# A nanobody against a Martelella DUF4189 protein

Target, a DUF4189 domain-containing protein from Martelella: MMKATLAALMMVLSASVASAADDWNALAIDDDTMTVGMAVDQPSKEAAEALAKSECLKEGAKGCGTVVSREGGCLALSRNASGSSLGYGMEDTIQETVAEALKQCADGGKYEGCTVHSNMCASN

Starting nanobody: QVQLQESGGGSVQAGGSLRLSCVASGSFSKINFMDWYRQAPGKQRELVAGISSGGTPEYGDFVKGRFTISRDNAKNTVYLQMDSLKPEDTAVYYCAAFGLLPTGGGRFYWGHGTQVTVSS

In silico complex, binder last:
Amino acid sequence: MMKATLAALMMVLSASVASAADDWNALAIDDDTMTVGMAVDQPSKEAAEALAKSECLKEGAKGCGTVVSREGGCLALSRNASGSSLGYGMEDTIQETVAEALKQCADGGKYEGCTVHSNMCASN
Amino acid sequence: QVQLQESGGGSVQAGGSLRLSCVASGSFSKINFMDWYRQAPGKQRELVAGISSGGTPEYGDFVKGRFTISRDNAKNTVYLQMDSLKPEDTAVYYCAAFGLLPTGGGRFYWGHGTQVTVSS
């Protein structure tokens, strides 16, 4: 019994479309000056981290060596009034993300007057 | 690119009032927060007030109650109404804004500052 060849018609490269999500977020922080750069909605971890670092350096910092990233979710930044503390959040919702940033900035009550100065979420 | 231009600084006697304005312009997809900072000679730069795009204000503990921040999103402009001014409020006041660019990159942008001088 001869079998019909199905191979060539199944060349649907639909798997290649699955890589289209642009939802990587990153922060780059200069620990000496507490300068921050952000990247949102990037196609890869590497792209997000590179862009965040580039933005941090454009603000005039020289190091920007602390780099964190995640796929999806939200970012937030908090600082106290004197600029002596910085906190960040990276959670699934904006509410959780803001809460984490404020908690990290306060550091168990060591720093007062922490307020949020940036927040955004991945759009994909 | 985001450019910030402050205006409204000047000299005033103690107890007086001033209104600062800052306009954001340039190429951006979103201006998230707009802030006022100040720096007196020999002191660290400190947050005076900030306001979200939704209009929620935040104040540094030491200036709360005397200053009011407000924002006009249609004009990309932030205002700082400063009442009951004291000599201790003498500083250069800087506008700062967190700008998100179409690339997905974001950072703080800073104005050049405007001098506020309060005489006793």

The site spans target strands carrying Met38, Val40, Arg79 and Thr115 to Met120, and a helix bearing Glu55, Lys58 and Glu59. The nanobody's CDR3 runs along Met38 and Val40 and reaches the helix, while CDR1 and CDR2 meet the stretch around His117. Numbering is sequential along each chain rather than by an antibody scheme.

All structures and binding changes here are computed, with no experiment to check them. Each mutant is built on and compared with the baseline, the best design up to that point.

## CDR2 and its neighbouring loops

E58M/G106A is predicted to bind more weakly than the starting nanobody. In CDR2, Glu58 lies against target Thr115 and hydrogen-bonds to the Val116 backbone; methionine gives up that bond and touches Thr115 and His117. In CDR3, Ala106 keeps glycine's backbone bond to target Met38. The lost bond may matter, but the mutations are not separated, and neither is kept.

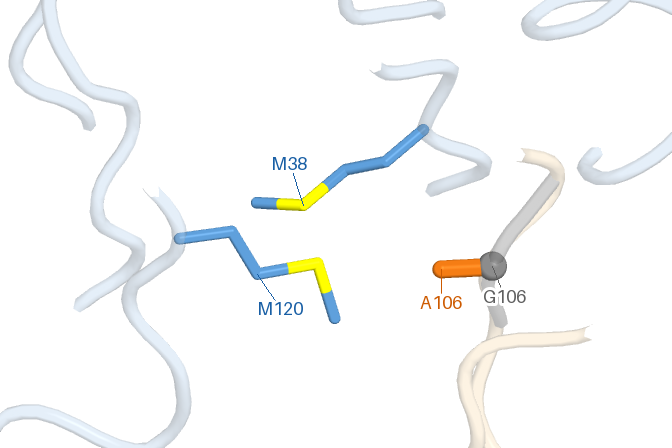
G106A near target Met38 and Met120, with the old side chain gray, the new one orange and target residues blue, as in all close-ups. Each close-up shows one of several predicted models, with close polar atoms joined by dashes; the text follows the consensus of the predictions, so the two can differ.

N32F/E58M is predicted to bind far more tightly. In CDR1, Asn32 trades a hydrogen bond to the target's Asn119 backbone for a phenyl ring against Met38, Ser118 and Met120. Binder Met58 now spreads across target Arg79, Asn80, Ala81, Thr115 and His117. Binder Asp35 exchanges its bond to His117 for a salt bridge with Arg79, which Phe33 also reaches, while Leu47 loses a backbone bond to Ala81. Burying nonpolar surface plausibly outweighs the lost bonds, though the credit belongs to the pair. This mutant becomes the baseline.

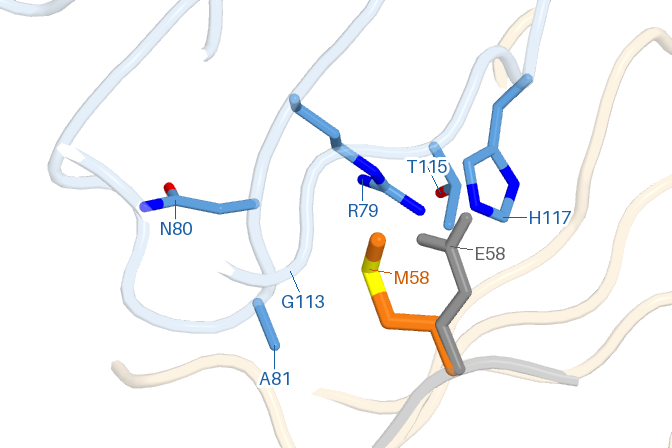
E58M among target Arg79, Asn80, Ala81, Thr115 and His117, with the old binder superimposed on the new pose.

## CDR3 and the methionine patch

G106A alone leaves predicted binding essentially unchanged. Alanine preserves the backbone bond to target Met38 and adds a side-chain contact there, while binder Leu100 loses its own contact with Met38. A methyl group appears to fit without net benefit, so Gly106 stays.

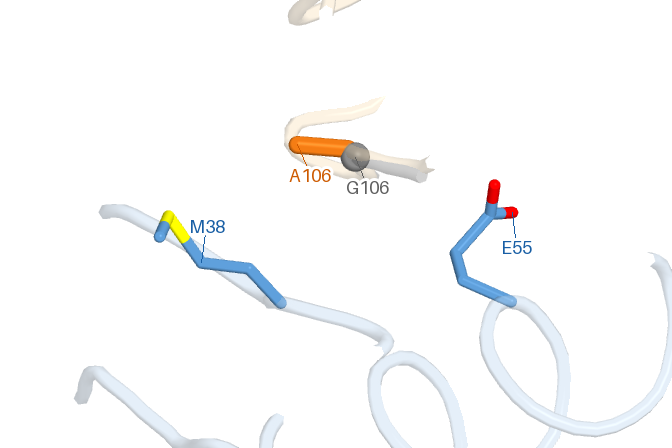
G106A beside target Met38 and Glu55.

With G106M, the model finds binding much less likely. The backbone bond survives and the longer side chain reaches target Met38 and Val40. However, binder Phe32 loses Met38, and Phe33 and Met58 lose Arg79. Bulk here seems to displace contacts elsewhere, and the mutation is dropped.

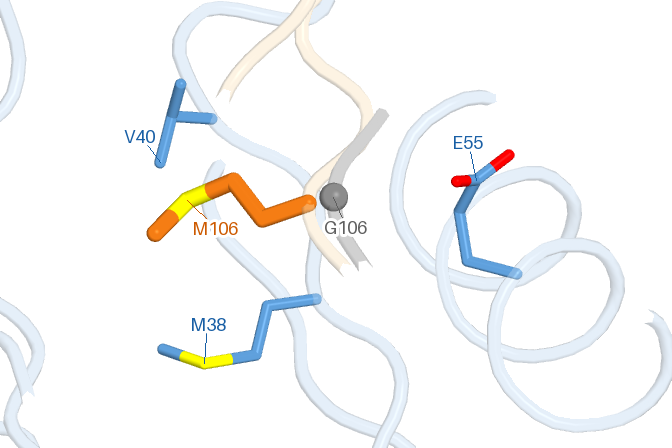
G106M with target Met38, Val40 and Glu55.

F32H/T103I is predicted to destabilize the complex greatly. His32 still meets target Ser118 and Met120 but not Met38, and binder Phe33, Asp35 and Met58 all let go of Arg79. In CDR3, Ile103 retains threonine's backbone bond to target Gln42. A smaller, more polar ring may suit the methionines poorly, although a cost from Ile103 cannot be excluded. The baseline stands.

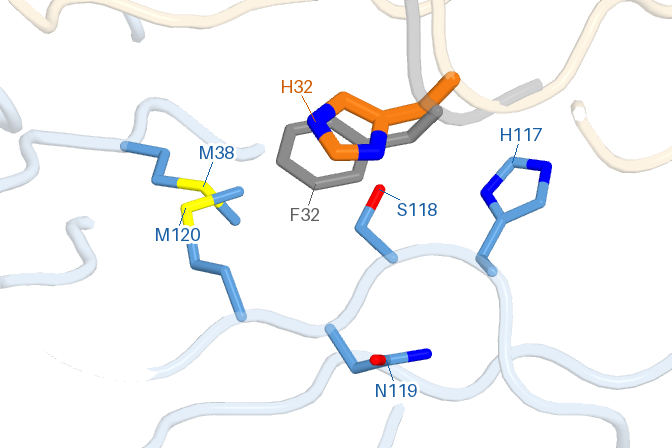
F32H near target Met38, Ser118, Asn119 and Met120.

G106K/R107Q is far less likely to bind, by the model. In the baseline, Gly106 bonds to the target's Met38 backbone, while Arg107 lies along Glu55 and Lys58 and forms a salt bridge with Glu55. The mutant cannot be placed reliably, so its contacts are unknown. Crowding by lysine and loss of the arginine's charge are both plausible causes, and both mutations are discarded.

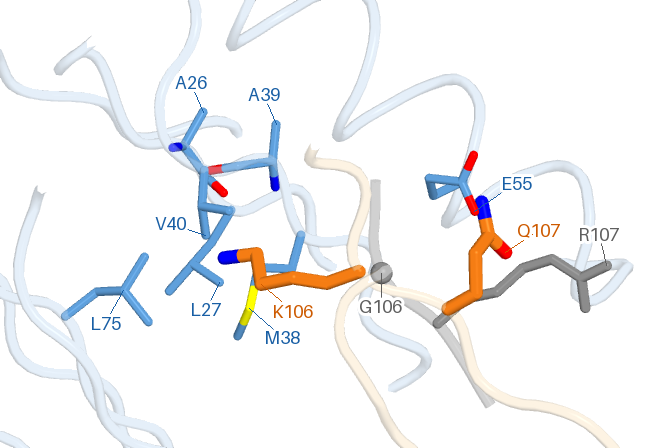
G106K/R107Q overlaid on the earlier design's pose, near target Met38, Ala39, Val40 and Glu55.

Weaker binding is predicted for L100V. From CDR3, Leu100 covers target Met38, Val40 and Met120, whereas valine only grazes the first two and misses Met120. Since both side chains are hydrophobic, the shortfall is probably one of reach. Leucine remains.

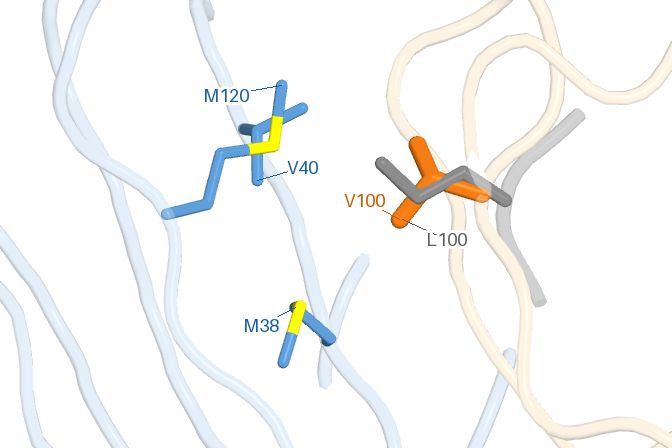
L100V facing target Met38, Val40 and Met120.

G106I is predicted to bind much more weakly. Like methionine, isoleucine keeps the backbone bond and touches target Met38 and Val40, but binder Phe32 and Leu100 lose Met38, and Phe33 loses Arg79. With alanine tolerated and both larger hydrophobes costly, size is the likely limit. Gly106 is retained.

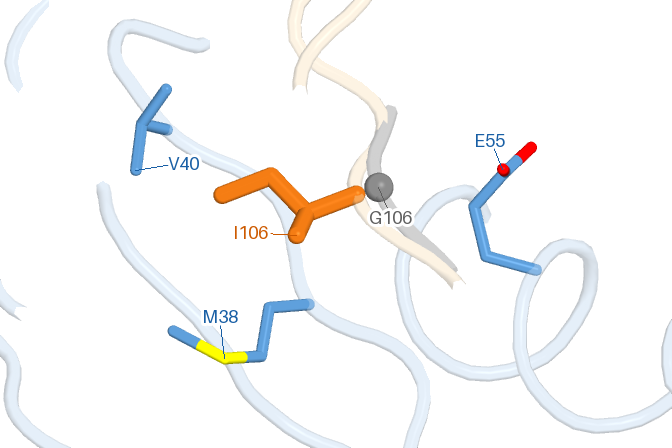
G106I with target Met38, Val40 and Glu55.

The model predicts that F33D/L100F destabilizes the complex. Phe100 reaches the same hydrophobic trio as leucine, although binder Phe32 loses Met38. In CDR1, Phe33 rests against target Arg79 and His117; aspartate hydrogen-bonds to His117 but leaves Arg79, as do binder Asp35 and Met58. Disturbance around Arg79 may explain the decline, but either mutation could be responsible, and neither is adopted.

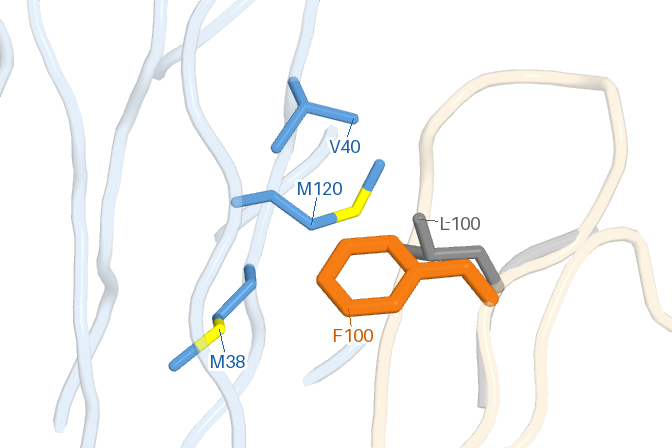
L100F against target Met38, Val40 and Met120.

## Arg79 and the helix

For G50L, predicted binding is far weaker. Gly50, in CDR2, just brushes target Arg79, and leucine finds no lasting contact of its own. Meanwhile binder Phe33 loses Arg79, and Met58 loses both Arg79 and Asn80. The added hydrophobic bulk probably disturbs how these neighbours surround the arginine, so glycine stays.

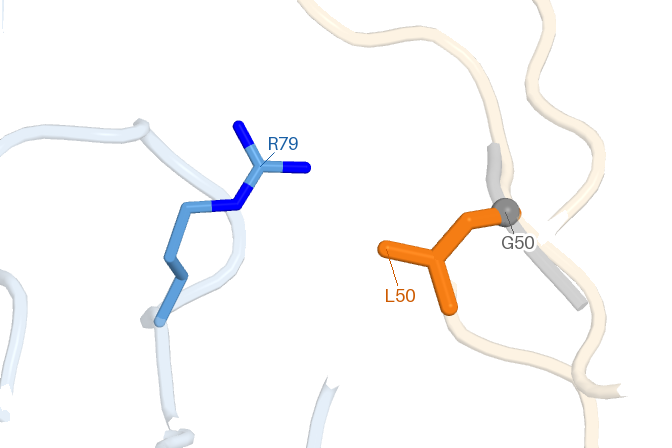
G50L near target Arg79.

F108R is predicted to stabilize the complex. In the baseline, CDR3's Phe108 leans against target Glu59 without offering it a countercharge. Arginine keeps that contact and adds a salt bridge, next to the one between binder Arg107 and target Glu55. The charge pairing apparently outweighs the loss of binder Phe98's contact with Leu77 and Leu100's with Met38. F108R joins N32F/E58M in the baseline.

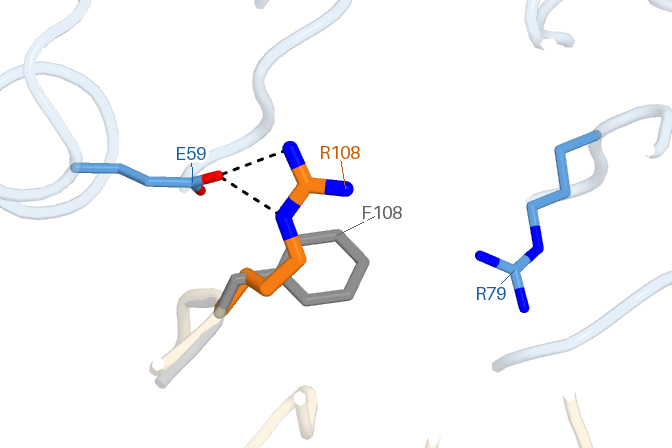
F108R with target Glu59 and Arg79.

By the model, G50D/R107H is less likely to bind. Asp50 forms a salt bridge with target Arg79, and binder Tyr37 gains a hydrogen bond there as Phe33 loses contact. His107 still lies along target Glu55 and Lys58, but a hydrogen bond to Glu55 replaces arginine's salt bridge. Histidine is mostly uncharged at neutral pH and may serve the acidic helix less well, though Asp50 could carry its own cost. The pair is set aside.

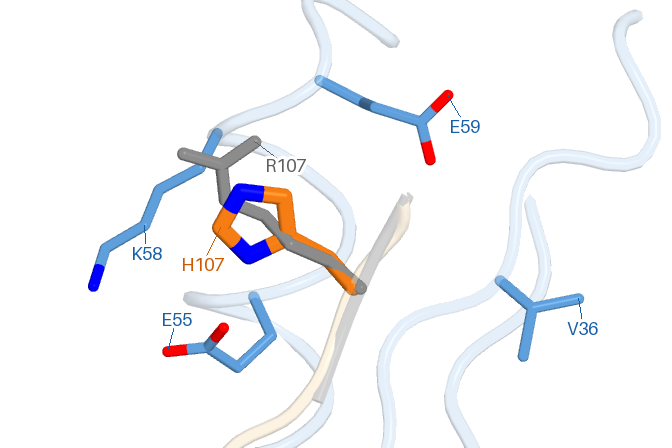
R107H beside target Val36, Glu55, Lys58 and Glu59.

On the baseline containing Arg108, G106A is predicted to bind about as tightly. Alanine again keeps the backbone bond and touches target Met38, while binder Phe98 regains Leu77 and the Arg108 backbone bonds to Glu59. These additions bring no clear advantage, and Gly106 remains.

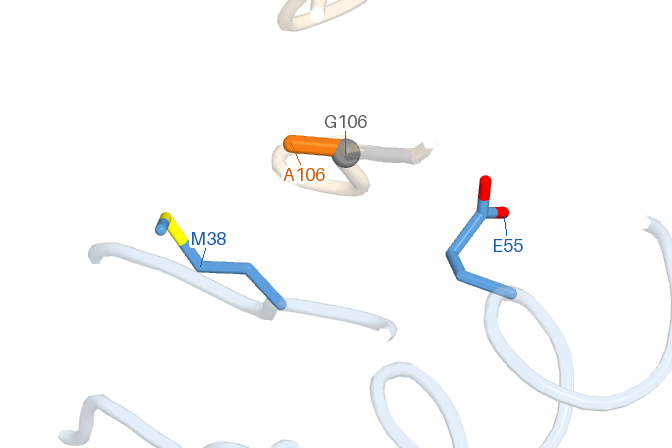
G106A next to target Met38 and Glu55.

## CDR1 and CDR2 around Ala81 and His117

Y59F neither stabilizes nor destabilizes the predicted complex appreciably. Either ring at this CDR2 position only skims target Ala81, suggesting that the hydroxyl contributes little to recognition. The binder keeps Tyr59.

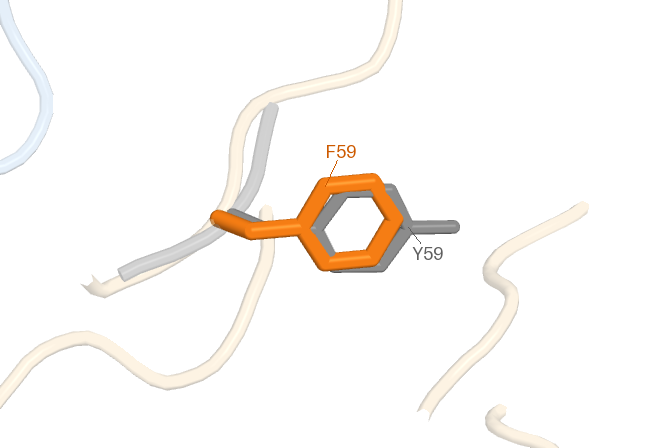
Y59F, with no target residue close enough to be drawn.

S52N is about as likely to bind as the baseline, by the model. Ser52, in CDR2, makes marginal contact with target His117; the longer asparagine settles against it, and binder Leu100 regains Met38. The fuller contact appears to add little, and serine stays.

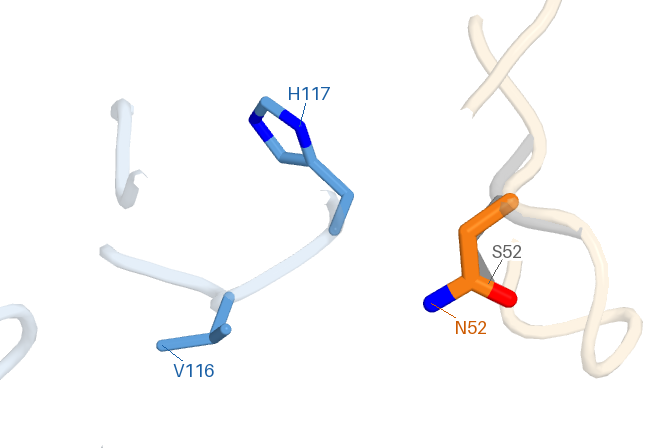
S52N beside target Val116 and His117.

Predicted binding also holds level with S29R/S52N. In CDR1, Ser29 has no stable partner, whereas arginine forms a salt bridge with target Asp41. Asn52 touches His117 and now hydrogen-bonds to the target's Val116 backbone. Such polar bonds may only repay the cost of displacing water, though the contacts alone cannot say. Neither mutation is carried forward.

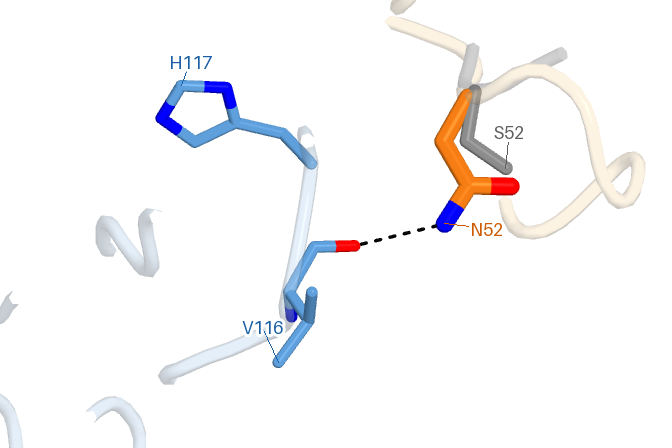
S52N with target Val116 and His117.

F33M/T56V makes no clear difference to predicted binding. Methionine takes over Phe33's contacts with target Arg79 and His117, while CDR2 position 56 has no persistent partner as threonine or valine. Binder Tyr37 gains a bond to Arg79, and Phe98 reaches His117. An aromatic ring thus seems dispensable at position 33 in this pairing, but the baseline is kept.

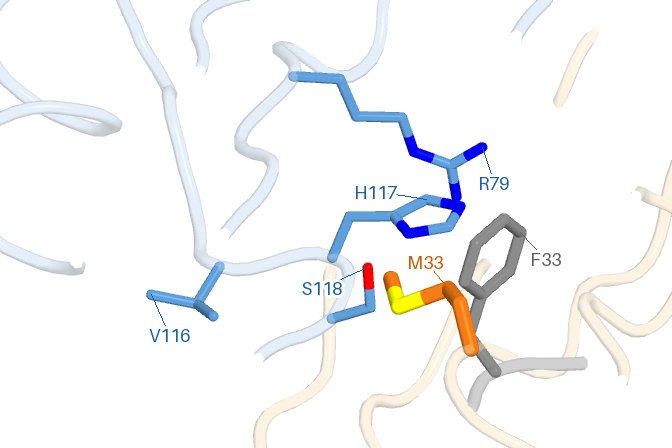
F33M among target Arg79, Val116, His117 and Ser118.

## The assembled interface

The best design overall is N32F/E58M/F108R, which is predicted to bind far more tightly than the starting nanobody, with a confidently modelled interface.

Final nanobody: QVQLQESGGGSVQAGGSLRLSCVASGSFSKIFFMDWYRQAPGKQRELVAGISSGGTPMYGDFVKGRFTISRDNAKNTVYLQMDSLKPEDTAVYYCAAFGLLPTGGGRRYWGHGTQVTVSS

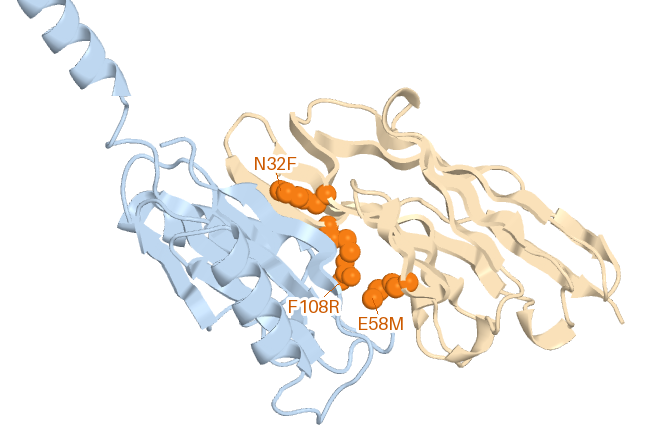
The final complex, with the target pale blue, the binder pale orange and side chains that differ from the start as orange spheres.

The predictions favor ample nonpolar side chains over the target's Met38, Val40 and Met120: phenylalanine at binder position 32 and leucine at 100, with Phe98 alongside on Val36 and Met38. CDR3 also holds this edge through backbone bonds from Thr103, Gly104 and Gly106, and position 106 should stay as small as glycine or alanine.

Around target Arg79, the favored arrangement combines a salt bridge from binder Asp35, phenylalanine or methionine at 33, glycine at 50 and methionine at 58, whose gain appears only together with Phe32. On the helix, the predictions favor positive charge, with binder Arg107 and Arg108 paired to target Glu55 and Glu59.

The substitutions tried at binder positions 29, 52, 56 and 59 offer no clear predicted gain. The model argues against bulk at 50 or 106 and against shortening Leu100 and, less certainly because those mutations came in pairs, against polar replacements at 32 or 33 and removing the charge at 107.